Designing an antibody against a Myxococcia DUF6968 protein

The target is a DUF6968 domain-containing protein from Myxococcia: MKGAIASVEIFVAEAGTTEGQRRRLTLTVTAPDRADDGGGWMCRVALADLHRPTAVTGLDSVSALGAAIAQARAWLDALDAQGATLFRDRKGESRFQLE

The starting antibody Fv, with heavy and light chains each numbered sequentially, is: VH: EVQLVESGGGLIQPGGSLRLSCAASGLTLSSYDMSWVRQAPGKGLEWVSVIDTGGSTYYADSVKGRFTISRDNSKNTLYLQMNSLRAEDTAVYYCARDAGPLKSWGQGTLVTVSS VL: DIQMTQSPSSLSASVGDRVTITCQASQDGYVGPNWYQQKPGKAPKLLIYDADDLETGVPSRFSGSGSGTDFTFTISSLQPEDIATYYCQQSDWDTVTFGQGTRLEIK

In silico complex, binder last:
Amino acid sequence: MKGAIASVEIFVAEAGTTEGQRRRLTLTVTAPDRADDGGGWMCRVALADLHRPTAVTGLDSVSALGAAIAQARAWLDALDAQGATLFRDRKGESRFQLE
Amino acid sequence: EVQLVESGGGLIQPGGSLRLSCAASGLTLSSYDMSWVRQAPGKGLEWVSVIDTGGSTYYADSVKGRFTISRDNSKNTLYLQMNSLRAEDTAVYYCARDAGPLKSWGQGTLVTVSS
Amino acid sequence: DIQMTQSPSSLSASVGDRVTITCQASQDGYVGPNWYQQKPGKAPKLLIYDADDLETGVPSRFSGSGSGTDFTFTISSLQPEDIATYYCQQSDWDTVTFGQGTRLEIK
Repeated sequence: MKGAIASVEIFVAEAGTTEGQRRRLTLTVTAPDRADDGGGWMCRVALADLHRPTAVTGLDSVSALGAAIAQARAWLDALDAQGATLFRDRKGESRFQLE
Repeated sequence: EVQLVESGGGLIQPGGSLRLSCAASGLTLSSYDMSWVRQAPGKGLEWVSVIDTGGSTYYADSVKGRFTISRDNSKNTLYLQMNSLRAEDTAVYYCARDAGPLKSWGQGTLVTVSS
Repeated sequence: DIQMTQSPSSLSASVGDRVTITCQASQDGYVGPNWYQQKPGKAPKLLIYDADDLETGVPSRFSGSGSGTDFTFTISSLQPEDIATYYCQQSDWDTVTFGQGTRLEIK
């Protein structure tokens, strides 16, 4: 992803999932950049195969990056609320948490 | 299961307008990002537009300012309003659930723009 | 402007052959690629997402690989039912781009 500064693969097991059938999601965050309209800073965040790339904004580059992480947390919290379990690996040997 | 059924295609003259519909069953449209993709006869796939769950809309440059994507949650239906139609808009139009990959697709509806 | 260039534009192969299709993005950093199969008169069908992950129910003879701007789609042993046109695709927040397609025929 152009301007990517962080990426992690997350494996999701939903309730009733067949053993070994954890779905891969890829979280990606880009470096903040000046918005073309001069109105602030923009950052992109995606949770590939669940959420398209999404543009978030902030008054400065730190705020835009913080908004991107907050969006990622919201997406992962929604999965947790639906009863999903998150892992660092497809085999489900290590749990994943976004700090 | 999940079904997307497009309708509203037909023959129209250049400069005319047409509204396409995509009726969804087996999924709640307001919970998913949705795209329109078109394919001119004998040609490849071309993305047209997307509407996200927050209501933000984006368009291919070739249709920007002429086409409007929208949805009616009470009818669980996605729309594409096409204005100022041109011959190069002739295509089969598909709606699809957009998760980044385009997962569930309709069967398509043909729009022909010809004098 | 993202451009996705597929190669070759068409090819013929025999049943049992290994088939390789490539896709090159004009820029790094977009989500995907995803790979689709389209048979005449039908909607496209997703086979591979996020470069190398197999969609549910897709035969294991299909695979994807690559990173950055250079990506490869492979059919390990071509079957008669694999006659189709294949597309790669990538996304950003405001754009979705398809390759031009590769028409695959059986000799």

Every structure and binding outcome described here comes from computation, and none has been measured.

1. What does light D50E/S91N do to the starting design, our first reference? Computed binding barely moves, so the reference stays. In CDR-L2, the longer Glu50 keeps the salt bridge to target Arg24 and the hydrogen bond to Thr26, and also reaches Ala48. In CDR-L3, Asn91 has no steady contact, and neighbouring Asp92 loses its bonds to target Arg44 and Arg52. Gains and losses may cancel.

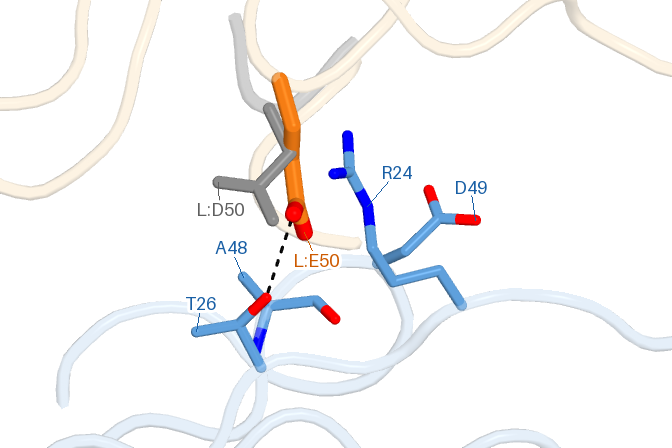
Light D50E beside target Arg24, Thr26, Ala48 and Asp49, with the old side chain gray, the new one orange and target residues blue. These views use one predicted model apiece and draw its polar contacts as dashes; the discussion ignores those that don't recur across predictions.

2. How does light Y30Q/V31I/Y49H fare? It is predicted to be harmless, though no improvement, and is set aside. In CDR-L1, Gln30 only grazes the target, as tyrosine did, while Ile31 adds target Ala46 to valine's contact with Pro53. Framework His49 takes over tyrosine's place against target Asp49, so the interface changes little.

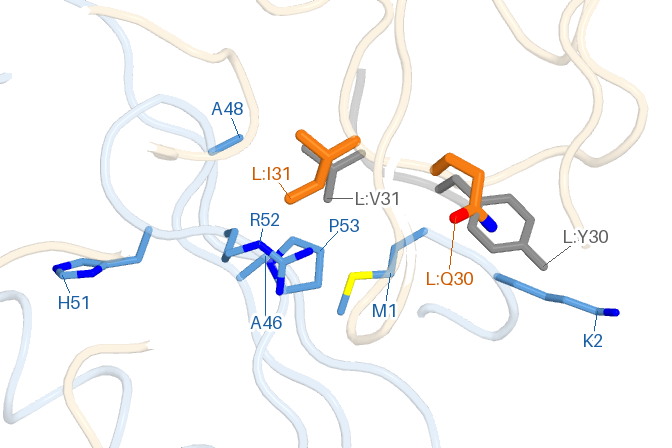
Light Y30Q and V31I with target Met1, Lys2, Ala46, Pro53 and nearby residues.

3. What about light Y30L/V31G/D53Q? This candidate comes out ahead in the prediction and becomes the reference. Where Tyr30 skimmed the surface, Leu30 settles against target Thr28, Thr30, Arg44, Ala46 and Pro53, a largely strand-built patch with carbon surfaces suited to a hydrophobic side chain. Gly31 gives up most of valine's contact with Pro53, perhaps making room. In CDR-L2, Gln53 trades salt bridges with target Arg24 and Arg90 for a hydrogen bond to Arg90. Leucine's packing is a plausible cause, but the three edits share the credit.

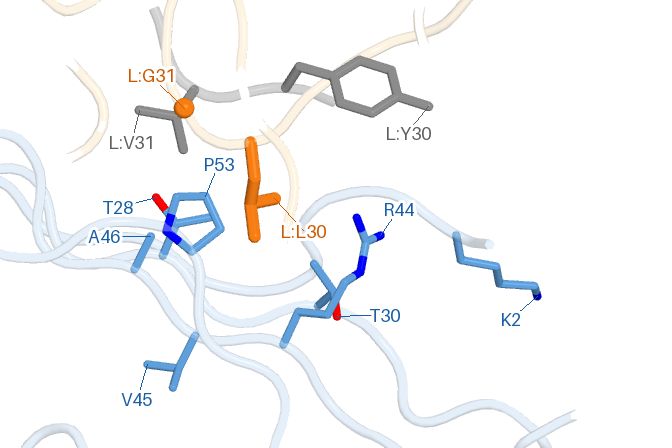
Light Y30L and V31G with target Thr28, Thr30, Arg44, Ala46, Pro53 and nearby residues.

4. Does light T95S make a difference? The prediction is essentially level, and threonine stays. Either residue at this CDR-L3 position only brushes target Arg52, so the missing methyl group probably matters little. Heavy Ala99 loses contact with target Asp49 at no evident cost.

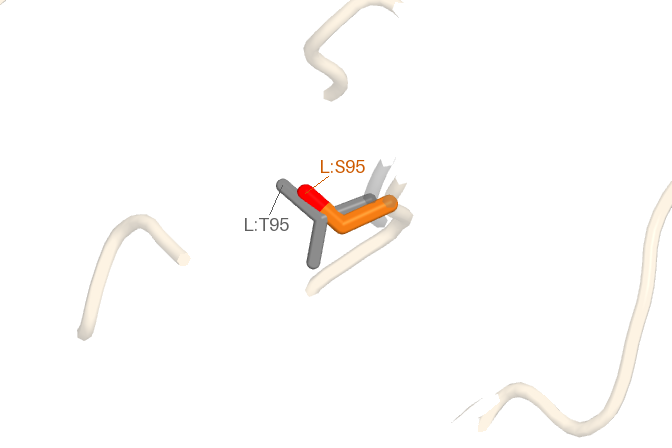
Light T95S, with no target residue close enough to be drawn.

5. What happens with light Y49M/S91D/D92Q? The candidate scores far below the reference and is dropped. It yields no reliable pose, so only the old contacts can be read. Tyr49 lay against target Asp49 and hydrogen-bonded to the Arg24 backbone, Ser91 rested on Pro53, and Asp92 formed a salt bridge with Arg44. Moving the negative charge from light position 92 to 91, beside a nonpolar proline, could be costly, but no edit can be singled out.

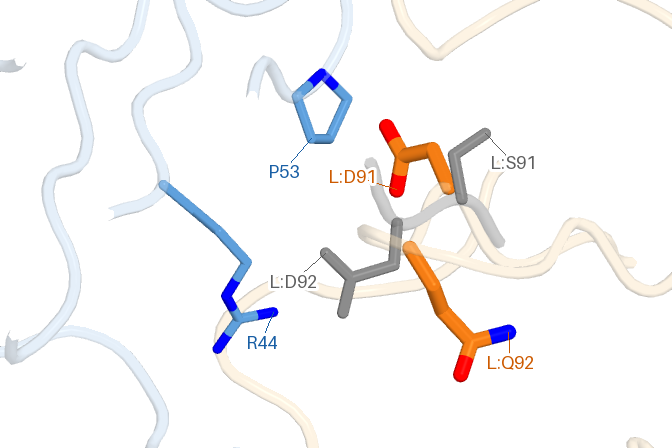
Light S91D and D92Q laid onto the earlier design's pose, with target Arg44 and Pro53.

6. How does heavy D33W compare? It is predicted to be severely damaging and is not kept. Asp33, in CDR-H1, lies against Arg52 on a target loop, and with tryptophan the model cannot place the antibody confidently. The large ring may crowd the arginine, and it also removes a negative charge from beside that positive side chain.

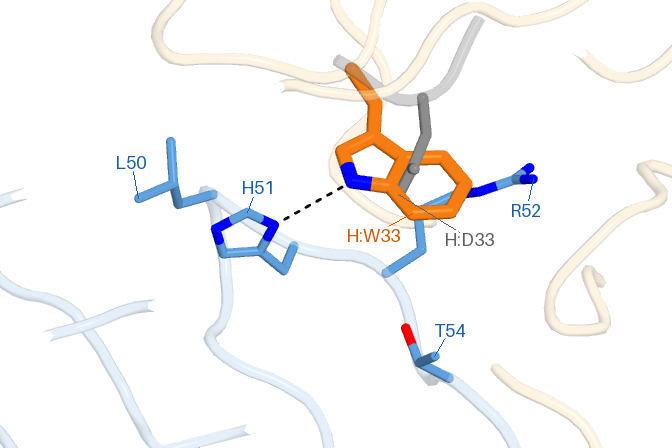
Heavy D33W with target Leu50, His51, Arg52 and Thr54.

7. What does light D92Y do on its own? Computed binding goes down, so Asp92 remains. Tyrosine preserves the backbone hydrogen bond to target Arg52 but loses both the packing and the salt bridge with Arg44. Next door, light Trp93 shifts from target Thr54 to Pro53. A small acid seems to suit Arg44 better, although the first candidate lost that salt bridge without a net penalty, so charge may be only part of the reason.

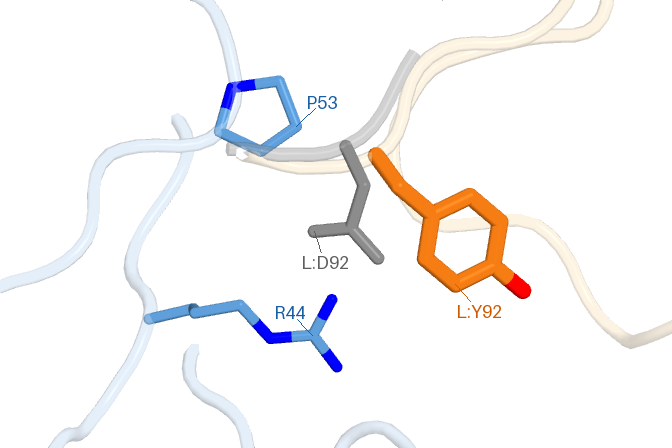
Light D92Y with target Arg44 and Pro53.

8. Where does heavy A99K leave things? It is predicted to be tolerated, with no gain, and the reference holds. Ala99, in CDR-H3, touches target Asp49 and Leu50. Lysine keeps only the Leu50 contact and forms no salt bridge with Asp49. Being near an opposite charge does not guarantee pairing with it.

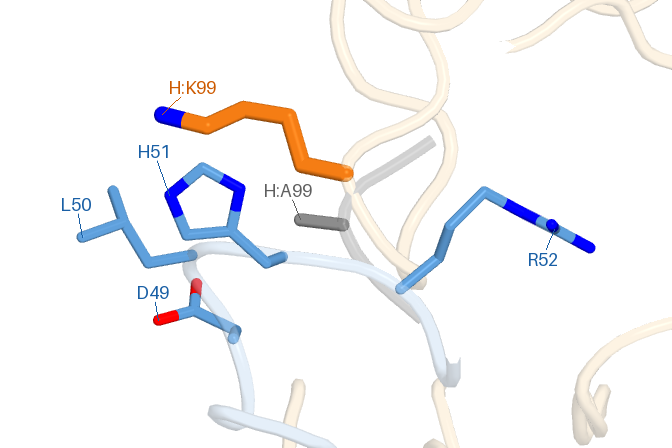
Heavy A99K with target Asp49, Leu50, His51 and Arg52.

9. What follows from heavy K103P with light D94Q? The pair comes out far behind in the prediction and is discarded. Lys103, in CDR-H3, formed a salt bridge with target Asp49 despite the like charge of nearby Arg23, whereas proline makes no lasting contact. Light position 94 only grazes target Arg52 before and after. The lost bridge, or proline's constraint on the backbone, is the likelier cause, though neither edit is tested alone.

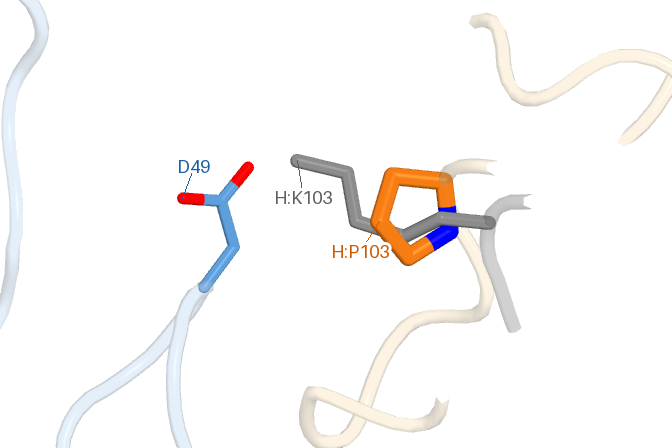
Heavy K103P with target Asp49.

10. Does the conservative edit light D52E matter? It is predicted to be harmful, and aspartate stays. Asp52, in CDR-L2, forms a salt bridge with target Arg24, but glutamate finds no stable partner. Light Gln53 also loses its hydrogen bond to target Arg90. Since the charge is unchanged, the extra methylene probably puts the carboxylate out of position.

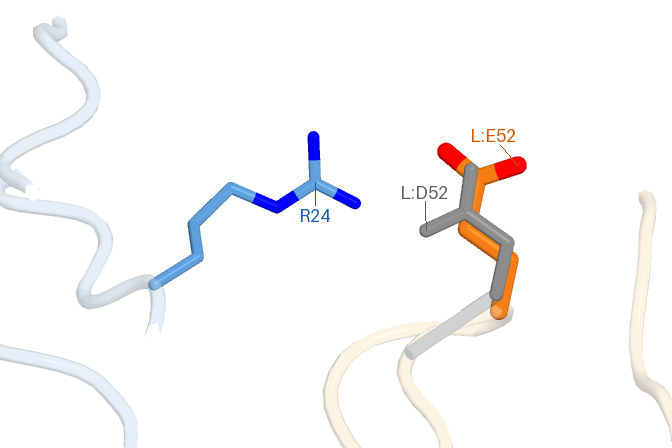
Light D52E with target Arg24.

11. How does heavy R97P/G100S turn out? Computed binding goes up, and both CDR-H3 edits enter the reference. Arg97 only brushed target Leu50, and Pro97 has no steady contact. Ser100 skims target Arg52, much as glycine did. Elsewhere, light Asp50 gains contacts with target Ala48 and the Arg24 backbone, while heavy Asp98 loses its salt bridge to Arg52. These contacts do not explain the gain, though both edits restrict backbone freedom and might steady the loop.

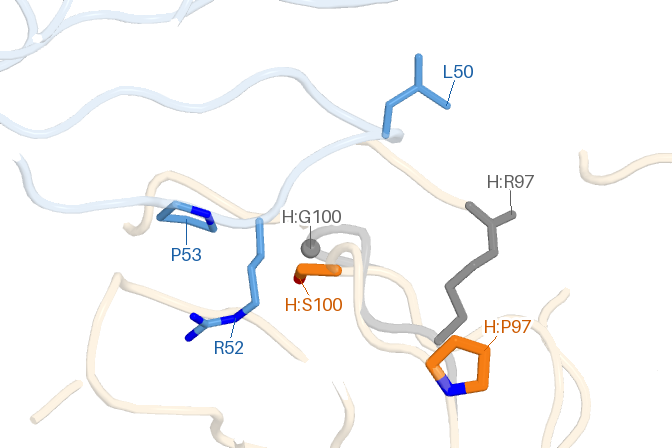
Heavy R97P and G100S with target Leu50, Arg52 and Pro53.

12. What is the effect of heavy V50W/P101K? Predicted binding falls sharply, and neither edit is retained. Val50, in CDR-H2, lay against target Arg52, and Pro101, in CDR-H3, against Asp49. No trustworthy pose emerges for the candidate. Tryptophan may crowd Arg52, as suspected at heavy position 33, but replacing the proline could equally unsettle CDR-H3.

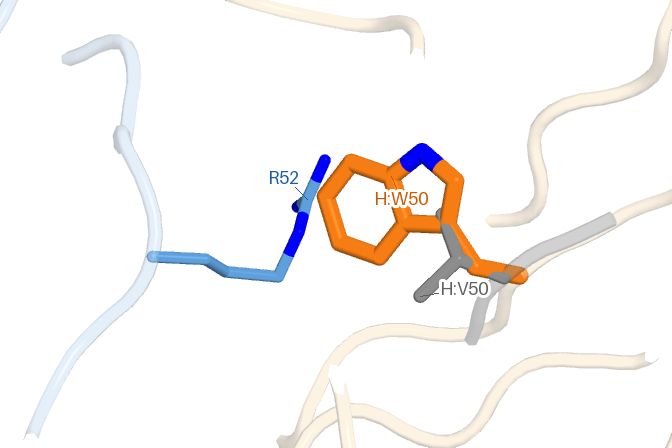
Heavy V50W and P101K's position 50 edit laid onto the earlier design's pose, with target Arg52.

13. What does light Y49W bring? It scores below the reference, which stays in place. The larger ring at this framework position keeps tyrosine's contact with target Asp49 and adds Ala48. However, light Glu55 now sits close to Asp49, and repulsion between the two acids may outweigh the added packing.

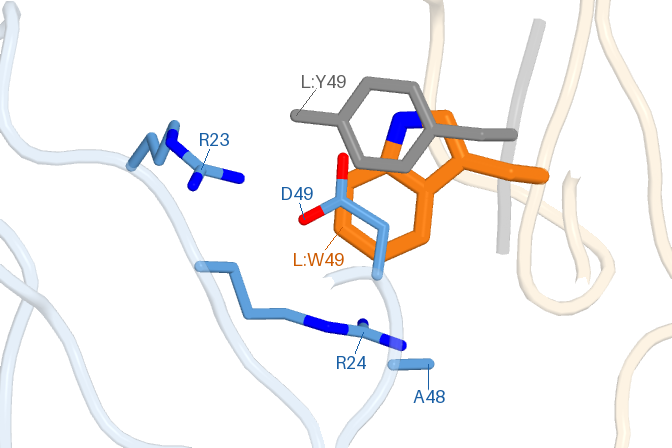
Light Y49W with target Arg23, Arg24, Ala48 and Asp49.

14. What does light Y49K bring? It is predicted to be advantageous and becomes the reference. Lysine still lies against target Asp49 and adds a salt bridge to it, although it also approaches the positive Arg23. Heavy Asp98 regains its bridge to target Arg52, and heavy Ala99 gains packing and a backbone hydrogen bond with Asp49 as heavy Pro101 loses contact there. Taken with the histidine and tryptophan results, this suggests the site rewards a full positive charge more than a ring.

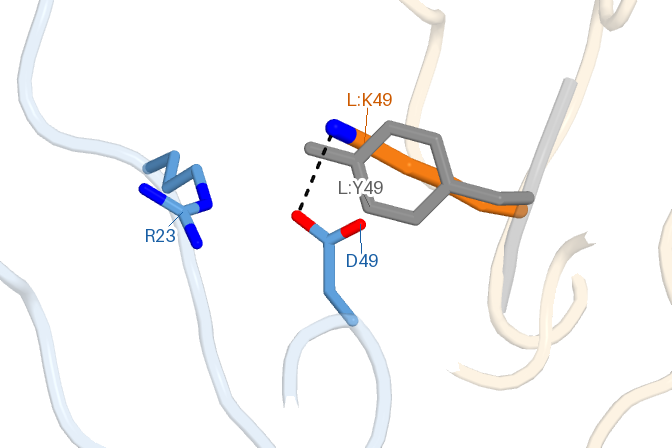
Light Y49K with target Arg23 and Asp49.

15. How does light D28N/L30N/D50N perform? It is predicted to be very harmful and is left out. Position 28, in CDR-L1, only brushes the target's N-terminus either way. Asn30 hydrogen-bonds to target Thr28 but gives up leucine's packing on Thr30 and Arg44. Asn50 keeps Thr26 and Ala48 yet loses the salt bridge and backbone hydrogen bond to Arg24. Losing hydrophobic contact and a charge pair together could explain the drop, but their shares are unknown.

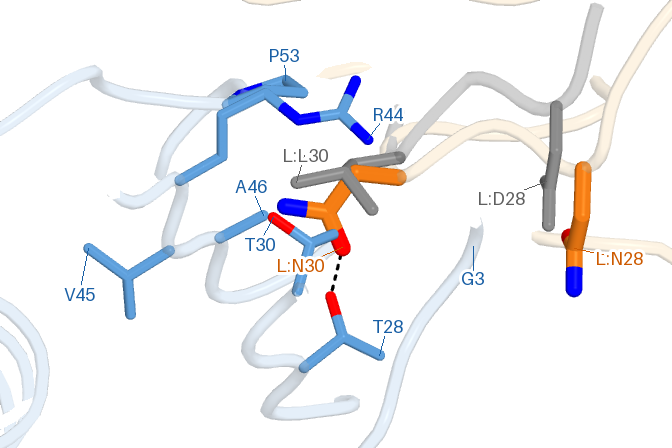
Light D28N and L30N with target Gly3, Thr28, Thr30, Arg44, Pro53 and nearby residues.

16. What does light G31S change? Computed binding stays about the same, and glycine is kept. Serine rests on target Pro53, which glycine only grazed, and light Leu30 regains contact with target Thr28. There seems to be room for a small side chain, but the added contacts bring no clear benefit.

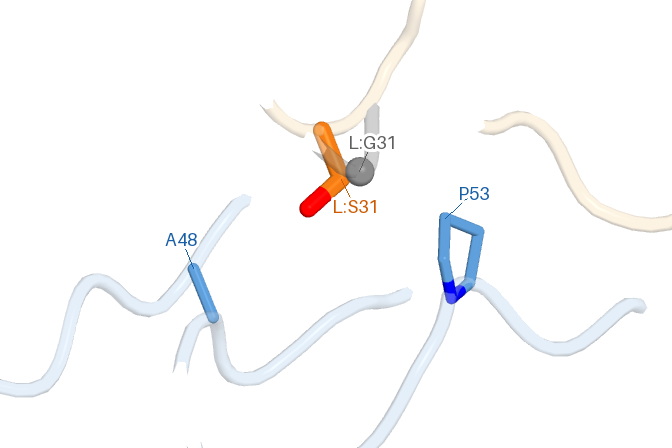
Light G31S with target Ala48 and Pro53.

The best design is candidate 14, which carries heavy R97P/G100S and light Y30L/V31G/Y49K/D53Q. It scores far above the start in the prediction and has a confidently modelled interface. Its sequence is: VH: EVQLVESGGGLIQPGGSLRLSCAASGLTLSSYDMSWVRQAPGKGLEWVSVIDTGGSTYYADSVKGRFTISRDNSKNTLYLQMNSLRAEDTAVYYCAPDASPLKSWGQGTLVTVSS VL: DIQMTQSPSSLSASVGDRVTITCQASQDGLGGPNWYQQKPGKAPKLLIKDADQLETGVPSRFSGSGSGTDFTFTISSLQPEDIATYYCQQSDWDTVTFGQGTRLEIK

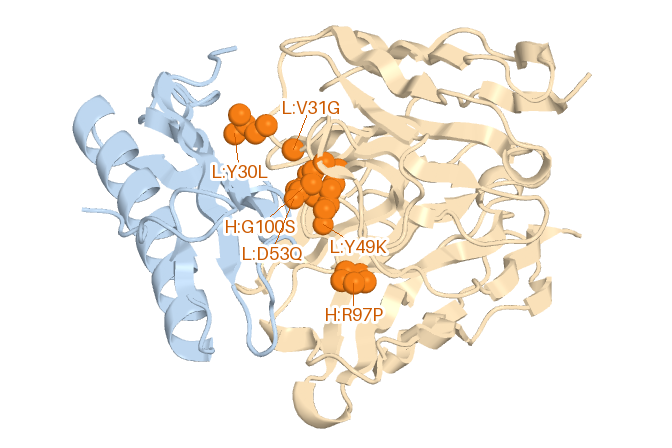
The whole final complex, with the target pale blue, the binder pale orange and side chains that differ from the start as orange spheres.

What does this target want from a binder? The predictions favor well-placed opposite charges. Target Asp49 pairs with lysines at light 49 and heavy 103, while heavy Ala99 and Ser100 hold its loop through backbone hydrogen bonds. Target Arg24 pairs with light Asp50 and Asp52, where position 52 needs the shorter acid and position 50 appears to accept glutamate. Target Arg44 pairs with light Asp92, and Arg52 with heavy Asp98, flanked by the compact heavy Asp33 and Val50.

The modelled interface also favors nonpolar packing, with leucine at light 30 against target Thr30, Arg44 and Pro53, and a small residue beside it at 31. Light Trp93, never edited, covers target Met42, Arg44, Thr54 and Ala55. Proline at heavy 97 and serine at heavy 100 are favored as a pair.

The predictions argue against tryptophan at heavy 33 or light 49, tyrosine at light 92 and glutamate at light 52. With less certainty, because the edits came in groups, they also discourage bulk at heavy 50, a polar replacement for light Leu30, and removing the charge from light Asp50 or heavy Lys103.